The target is a DUF4189 domain-containing protein from Luteimonas.

Target sequence: MLFLATGFASAQTACPQGVAAGSAQCGPSSLVNPGSAADYVQPVPKIKWESSWGAIASDNKGIFGILTDLPSRRSAKKAAVEECRRRGGDGCSVNLVFKNQCAAVGASDENAFASGAPTIEEATARAMQRCRTANGEGECRVFYAGCSMAKRVW

Starting binder sequence: MKTPKELKKEIIDKAKKKGYKYEVDEDLANGNFQLSVDTDKPYTISVLSNELTEEEAKKTIKLLDE

Predicted structure:
Amino acid sequence: MLFLATGFASAQTACPQGVAAGSAQCGPSSLVNPGSAADYVQPVPKIKWESSWGAIASDNKGIFGILTDLPSRRSAKKAAVEECRRRGGDGCSVNLVFKNQCAAVGASDENAFASGAPTIEEATARAMQRCRTANGEGECRVFYAGCSMAKRVW
Amino acid sequence: MKTPKELKKEIIDKAKKKGYKYEVDEDLANGNFQLSVDTDKPYTISVLSNELTEEEAKKTIKLLDE
């Protein structure tokens, strides 16, 4: 009965790899009705979103603390100030909070401008325009751009 | 010329009419405030007082209508 090929071509104990259970080669008795695939689909649970917070803090002398993906306004503000202080900032305070959106910092050698918007592109454009208005063309660069978007939680 | 506080009120009035939740954060650098409005979209709409002009308020109100 057991004509086991020593070439390992005929191991008769399991489905071949890549062959789904229920196929002709490895079918349990549960033959799936071919026309009823939709009958096996479970309703997807309603999607839930959890807000995601970021903050930008600065000492207004070139030191920043910027964090994203935090669970609350309070934690984001606190973490940003702490990071600013850890980096050597003096007199760190929060310039901007962003929830479920993006933010950017446009900076010159003299100052910086934090702006929030639904997209990185819009946030960057706002921050850079404010920077250029205050400093002139060519004096500004993107110091930061990033997002803190709502997270899917089921 | 309207002040940022007056413009904030206009945006808040619009958010109330749409039934949207809003928050005002006044604990920011340089005496700034930030108004944030949660809409029916997965992102938040916000304005920072030092960016809040009449033009920005009009844009924001238009977004709240969309």

Every structure and binding outcome described here was computed, and none was measured experimentally.

The first mutant carried L28E and N50D, and its predicted binding was greatly reduced. In the binder's loops, Leu28 had packed against target Val94 and Asn50 had hydrogen-bonded to target Arg130. The mutant could not be placed reliably, so its new contacts were unknown. Aspartate is a plausible partner for arginine, which made the charge introduced beside a nonpolar valine the likelier problem.

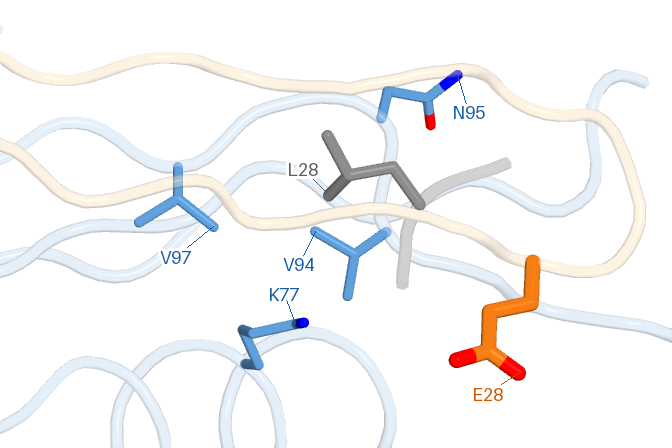
L28E is overlaid on the parent's pose near target Lys77, Val94, Asn95 and Val97, with the old side chain gray, the new one orange and target residues blue. Here and below, any dashes link polar atoms that lie close in one sampled model; the text counts only contacts that most of the models share.

With Y43W, S46A, E51Q and E56A, predicted affinity decreased sharply, leaving no dependable model of the complex. Binder Tyr43 had rested on target Pro118, and Ser46 had hydrogen-bonded to target Gln101. Binder Glu51 and Glu56 had formed salt bridges with Arg130 and Arg126 on a target helix. Neutralizing both acids may have been costly, although the enlarged ring and missing hydroxyl could also have contributed.

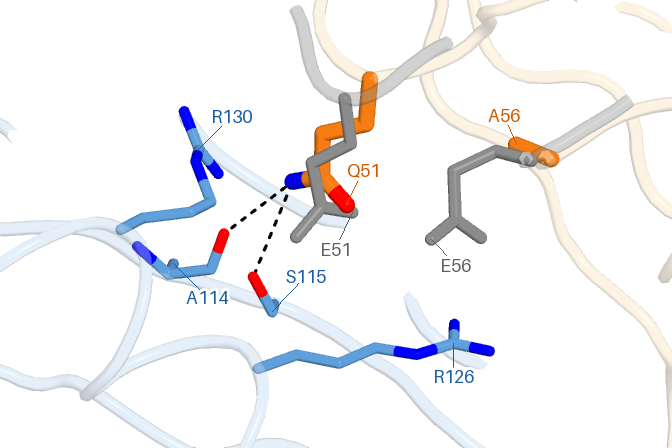
E51Q and E56A are shown with target Ala114, Ser115, Arg126 and Arg130.

Combining E23K, D25Q, P42L and E51A also greatly reduced predicted binding. On the binder's first strand, Glu23 had paired with target Arg73, and Asp25 with target Arg73 and Lys77. The edits removed these acids along with Glu51 and brought a lysine toward a positive patch, while binder Pro42 had only grazed the target. No pose was trustworthy, but lost charge complementarity was a reasonable explanation.

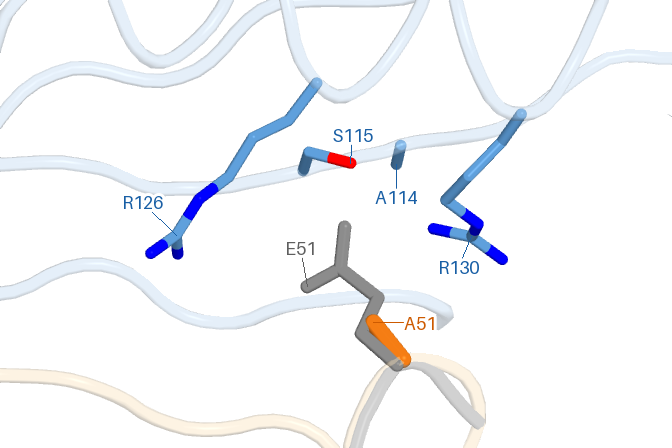
E51A is overlaid on the parent's pose beside target Ala114, Ser115, Arg126 and Arg130.

Predicted affinity decreased steeply for E23D, D25N, A29G and E51A, with the binder's position unresolved. Even these mostly conservative edits shortened one acid facing target Arg73 and neutralized another. Binder Ala29 had made a backbone hydrogen bond with target Val94, which glycine could also make, though from a floppier loop. Alanine at 51 could reproduce neither glutamate's salt bridge nor its side-chain hydrogen bonding.

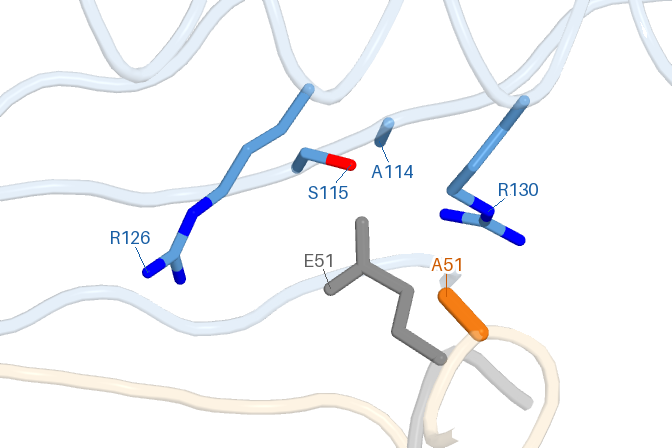
E51A is drawn with target Ala114, Ser115, Arg126 and Arg130.

The pair D25S and P42Y greatly reduced predicted binding and gave no credible pose. Serine lacked the charge with which binder Asp25 had engaged target Arg73 and Lys77. Binder Pro42 had merely brushed target Asn100 and Ala150, but proline restrains a loop, so replacing it may have mattered too.

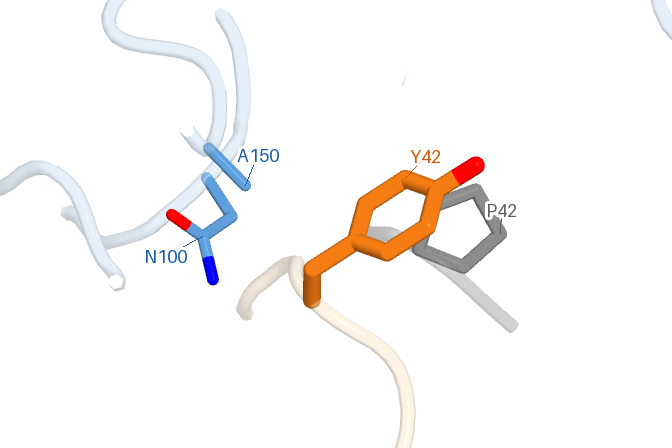
P42Y is shown near target Asn100 and Ala150.

For D38E, L48S, E56P and L63E, predicted affinity increased. Binder Glu38 kept the salt bridge to target Lys99, while Ser48, like the leucine before it, made only glancing contact. In the binder's second helix, Pro56 gave up the salt bridge to target Arg126, and position 63 still had no steady contact. Elsewhere, binder Gln34 gained packing against target Leu96 and Val97, while binder Thr44 stopped packing on target Lys99 and binder Ser46 lost its bond to target Gln101. A better fit along the target strand may have outweighed the losses, but no single edit could be credited. With all four edits, this mutant became the parent sequence.

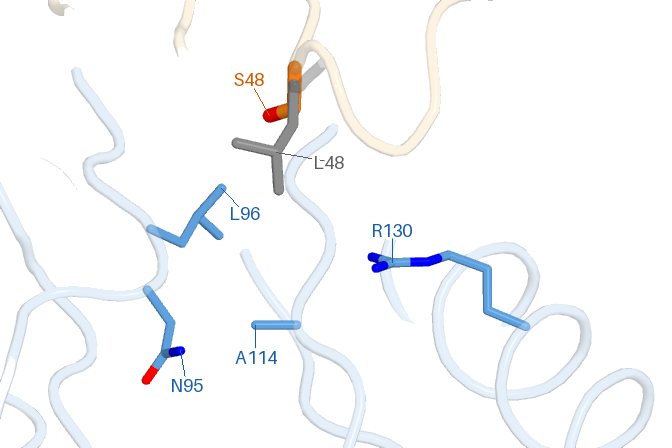
L48S is shown with target Asn95, Leu96, Ala114 and Arg130.

A29G with E38R greatly reduced predicted binding relative to the new parent sequence. Both acids tried at binder position 38 had paired with target Lys99, whereas arginine would be expected to repel it. Glycine may also have loosened the backbone bond to target Val94. With no reliable structure, these effects could not be separated.

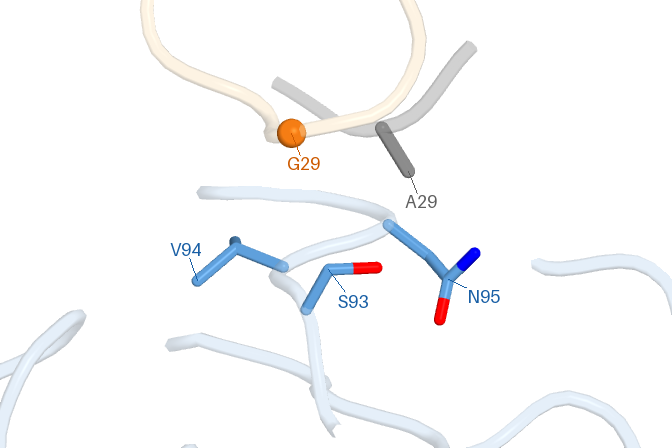
A29G is overlaid on the parent's pose beside target Ser93, Val94 and Asn95.

The mutant bearing L28F, Y43M, E51K and K59R showed a large decrease in predicted affinity and no settled pose. It changed the shapes of the binder side chains resting on target Val94 and Pro118, and reversed the charge facing target Arg130. Binder Lys59 had paired with target Glu122 while lying near the like charge of target Arg126, an arrangement arginine would not obviously improve. The charge reversal was the clearest chemical suspect.

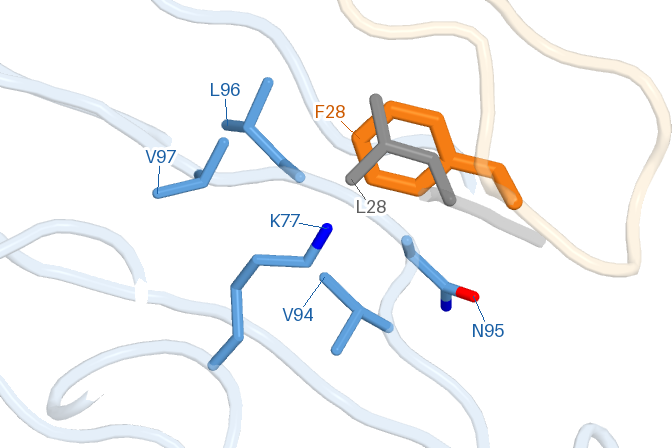
L28F is shown among target Lys77, Val94, Asn95, Leu96 and Val97.

After E23S and L28S, predicted binding was greatly reduced. Serine offered neither the charge that binder Glu23 had presented to target Arg73 nor the nonpolar bulk that binder Leu28 had laid against target Val94. The complex could not be modelled convincingly, and either loss might have been responsible.

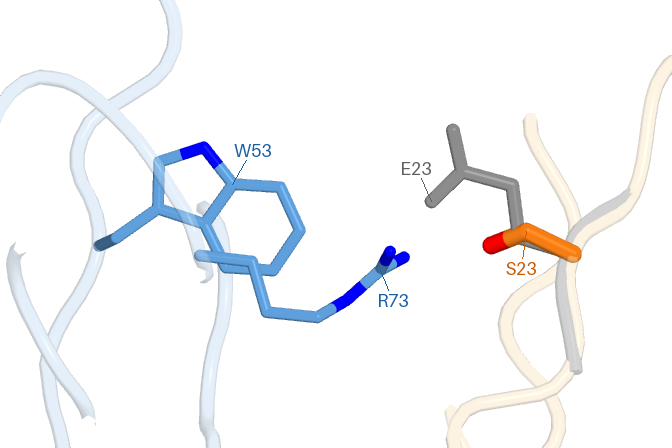
E23S is overlaid on the parent's pose near target Trp53 and Arg73.

Together, I12E, A29P, N50D and P56K decreased predicted affinity substantially, leaving the pose uncertain. In the parent sequence, Ile12 and Pro56 had no steady target contact, and Asn50 only skimmed target Arg130. Proline lacks a backbone amide hydrogen and restricts the chain, so it may have disrupted the pairing of binder position 29 with target Val94. A charge replacing isoleucine in the first helix could also have unsettled the binder's fold.

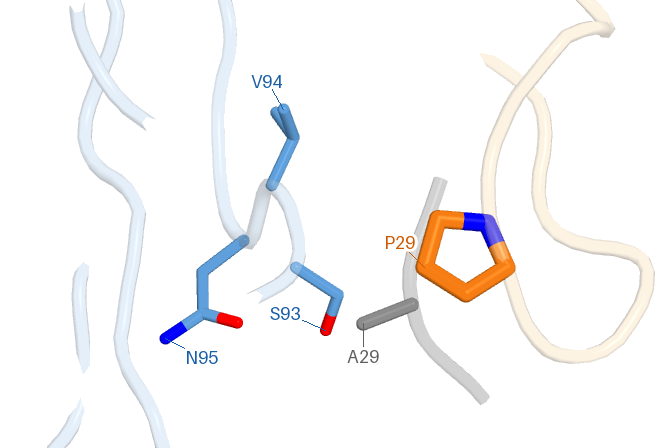
A29P is shown beside target Ser93, Val94 and Asn95.

Predicted binding was greatly reduced by E23L, A29M, S48G and E51M, with no reliable placement. Nonpolar side chains replaced the binder's acids facing target Arg73 and Arg130, ruling out those salt bridges. Methionine also added bulk to the loop beside target Val94, and glycine may have weakened the binder's third strand.

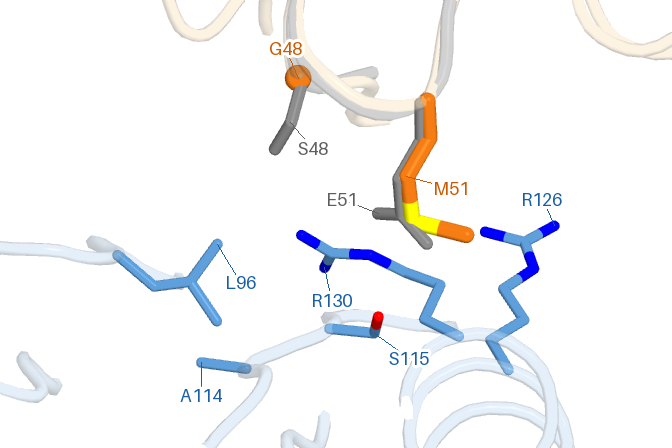
E51M and S48G are overlaid on the parent's pose with target Leu96, Ala114, Ser115, Arg126 and Arg130.

E23L paired with K59S likewise brought a large decrease in predicted affinity and an unresolved complex. Each edit removed a charged partner, one for target Arg73 and one for target Glu122. Serine should have relieved any repulsion between binder Lys59 and target Arg126, but that apparently did not compensate.

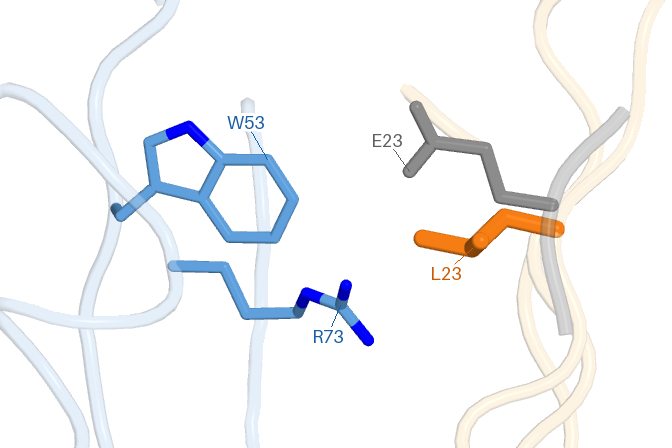
E23L is shown near target Trp53 and Arg73.

With Q34L and E38D, predicted binding was greatly reduced, and no pose could be trusted. Gln34, on the binder's second strand, had packed against target Leu96 and Val97 and hydrogen-bonded to the Val97 backbone. Leucine could pack but could not make that bond. Since aspartate at 38 had reached target Lys99 in the starting binder, losing the glutamine amide seemed the likelier cause.

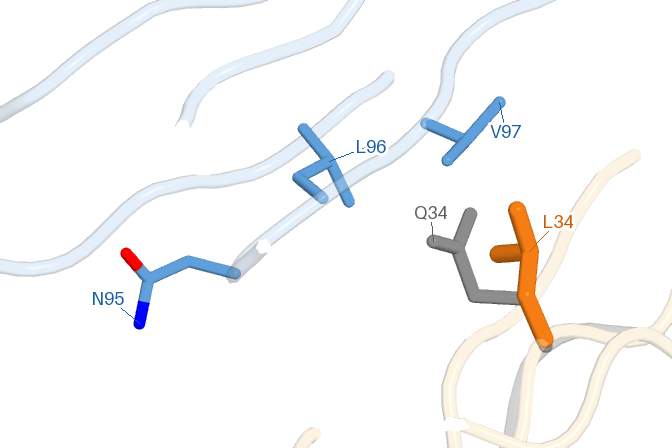
Q34L is overlaid on the parent's pose beside target Asn95, Leu96 and Val97.

Predicted affinity decreased greatly for Y43R and E51D. Binder Arg43 only grazed target Pro118, where the tyrosine ring had packed. The shorter binder Asp51 kept its packing and salt bridge with target Arg130 but lost the hydrogen bond to target Ser115. Binder Gln34 also lost its Leu96 packing and Val97 backbone bond, and binder Thr44 lost its backbone bond to target Asn100. Preserving charge was not enough here, perhaps because the fit along the target strand had slipped.

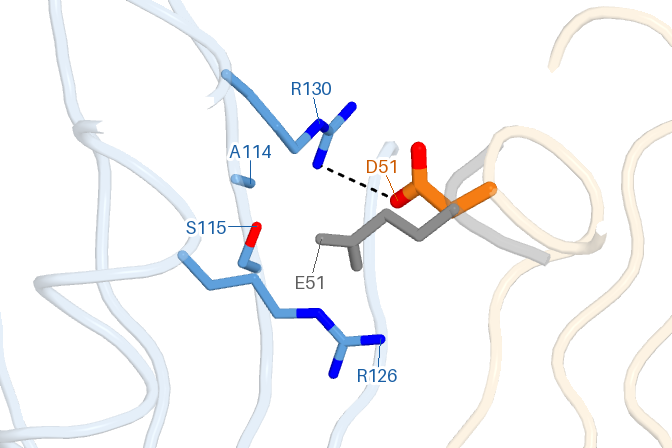
E51D is shown with target Ala114, Ser115, Arg126 and Arg130.

The edits Q34E and T44V greatly reduced predicted binding, giving no dependable structure. Both roughly preserved shape while removing a hydrogen-bond donor. Charged glutamate could not donate to the target's Val97 backbone as binder Gln34 had, and valine lacked the hydroxyl with which binder Thr44 had bonded to the target's Lys99 backbone. This suggested that polar chemistry mattered in at least one of these positions.

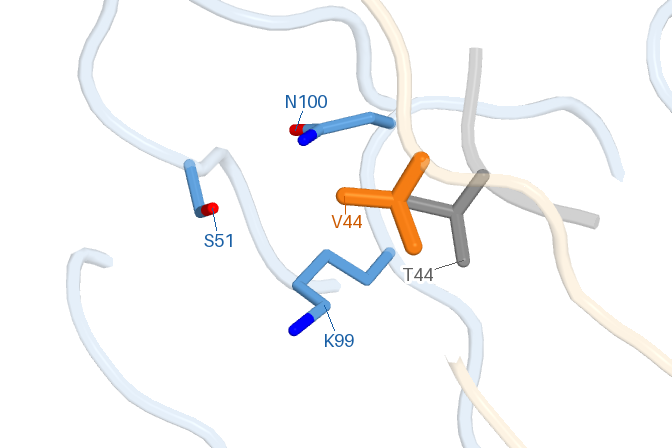
T44V is shown near target Ser51, Lys99 and Asn100.

For N50D and E51W, predicted affinity decreased. Binder Trp51 packed against target Arg126 and Arg130 but gave up glutamate's salt bridge and its hydrogen bond to target Ser115. Binder Asp50 took over the salt bridge to Arg130, while binder Glu38 gained packing on target Lys99 and binder Ser46 regained its bond to target Gln101. These contacts may have limited the loss, which was milder than in the other mutants that replaced Glu51.

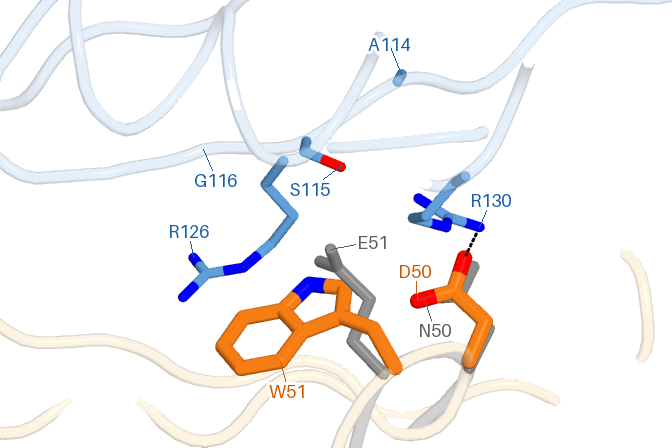
E51W and N50D are shown with target Ala114, Ser115, Gly116, Arg126 and Arg130.

S36F with V47I improved predicted binding. On the binder's second strand, Ser36 had made no steady contact, whereas Phe36 packed against target Trp53, Val97 and Lys99. An aromatic ring suits a surface formed by tryptophan, valine and the hydrocarbon stem of lysine. Binder Thr44 also regained packing on Lys99 and exchanged its bond to that residue's backbone for one to target Asn100. Phe36 was the likely source of the gain, though Ile47, which like valine made no steady contact, could have helped indirectly. Both edits were carried into the parent sequence.

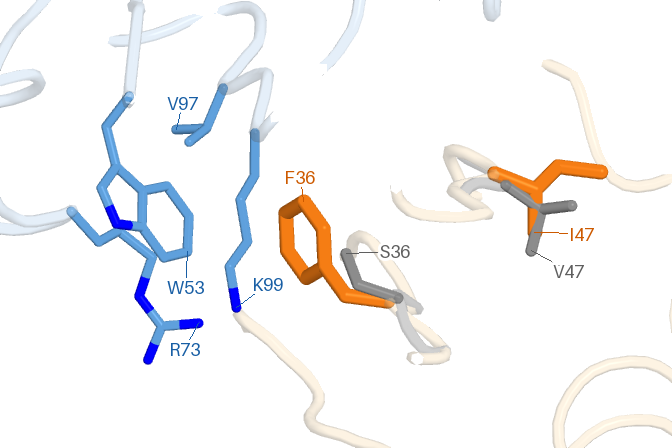
S36F and V47I are shown with target Trp53, Arg73, Val97 and Lys99.

With K5E and T53N, predicted affinity decreased. Neither binder position, one in the first helix and one in a loop, had steady target contact before or after. Nevertheless, binder Phe36 lost its packing on target Trp53, and binder Glu51 lost a salt bridge it had made to target Arg126. The contacts did not reveal how these edits caused the shift, and neither was kept.

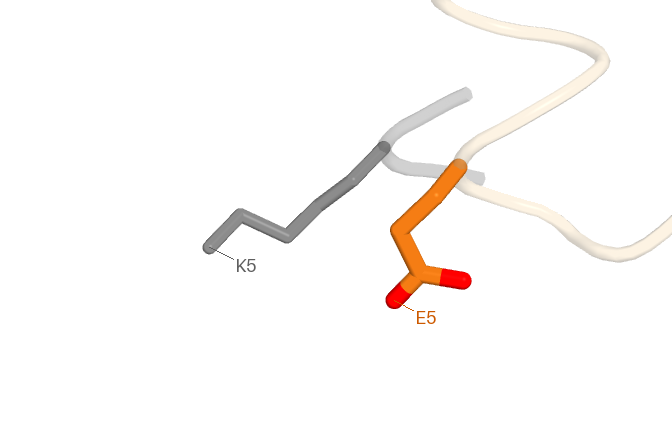
K5E is shown with no target residue close enough to be drawn.

The best design overall was the S36F and V47I mutant, which also retained D38E, L48S, E56P and L63E. It had a confidently modelled interface and improved predicted binding over the starting binder.

Final binder sequence: MKTPKELKKEIIDKAKKKGYKYEVDEDLANGNFQLFVETDKPYTISISSNELTEEPAKKTIKELDE

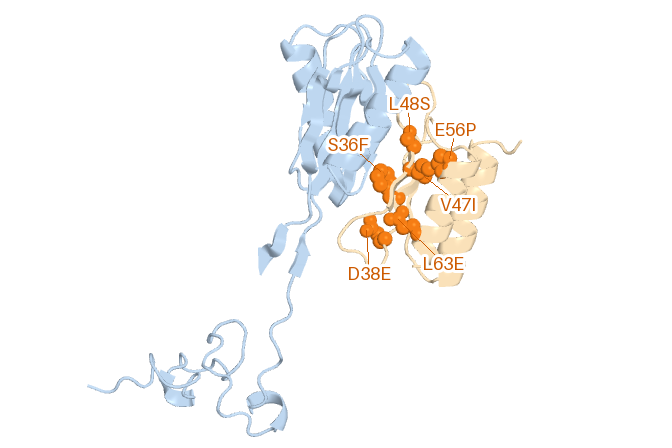
The final complex is shown with the target pale blue, the binder pale orange and side chains that differ from the start as orange spheres.

For this target, the predictions favored acids facing its basic residues: binder Glu23, Asp25 and Asp27 toward Arg73 and Lys77, an acid at 38 toward Lys99, and Glu51 toward Arg126 and Arg130, with enough reach to bond to Ser115. Binder Lys59 supplied the opposite charge for target Glu122. Along the target's strand and the adjoining Asn100 and Gln101, they favored the backbone pairing of binder Ala29 and the hydrogen bonding of binder Gln34 and Thr44. Packing came from binder Leu28 on Val94, Tyr43 on Pro118, and an aromatic ring at 36 against Trp53, Val97 and Lys99.

The predictions argued against neutralizing or reversing those acids, removing the donors at binder positions 34 and 44, putting glycine or proline at 29, and placing charged or small polar side chains at the packing sites. Because every mutant combined edits, these preferences remained inferences about individual positions.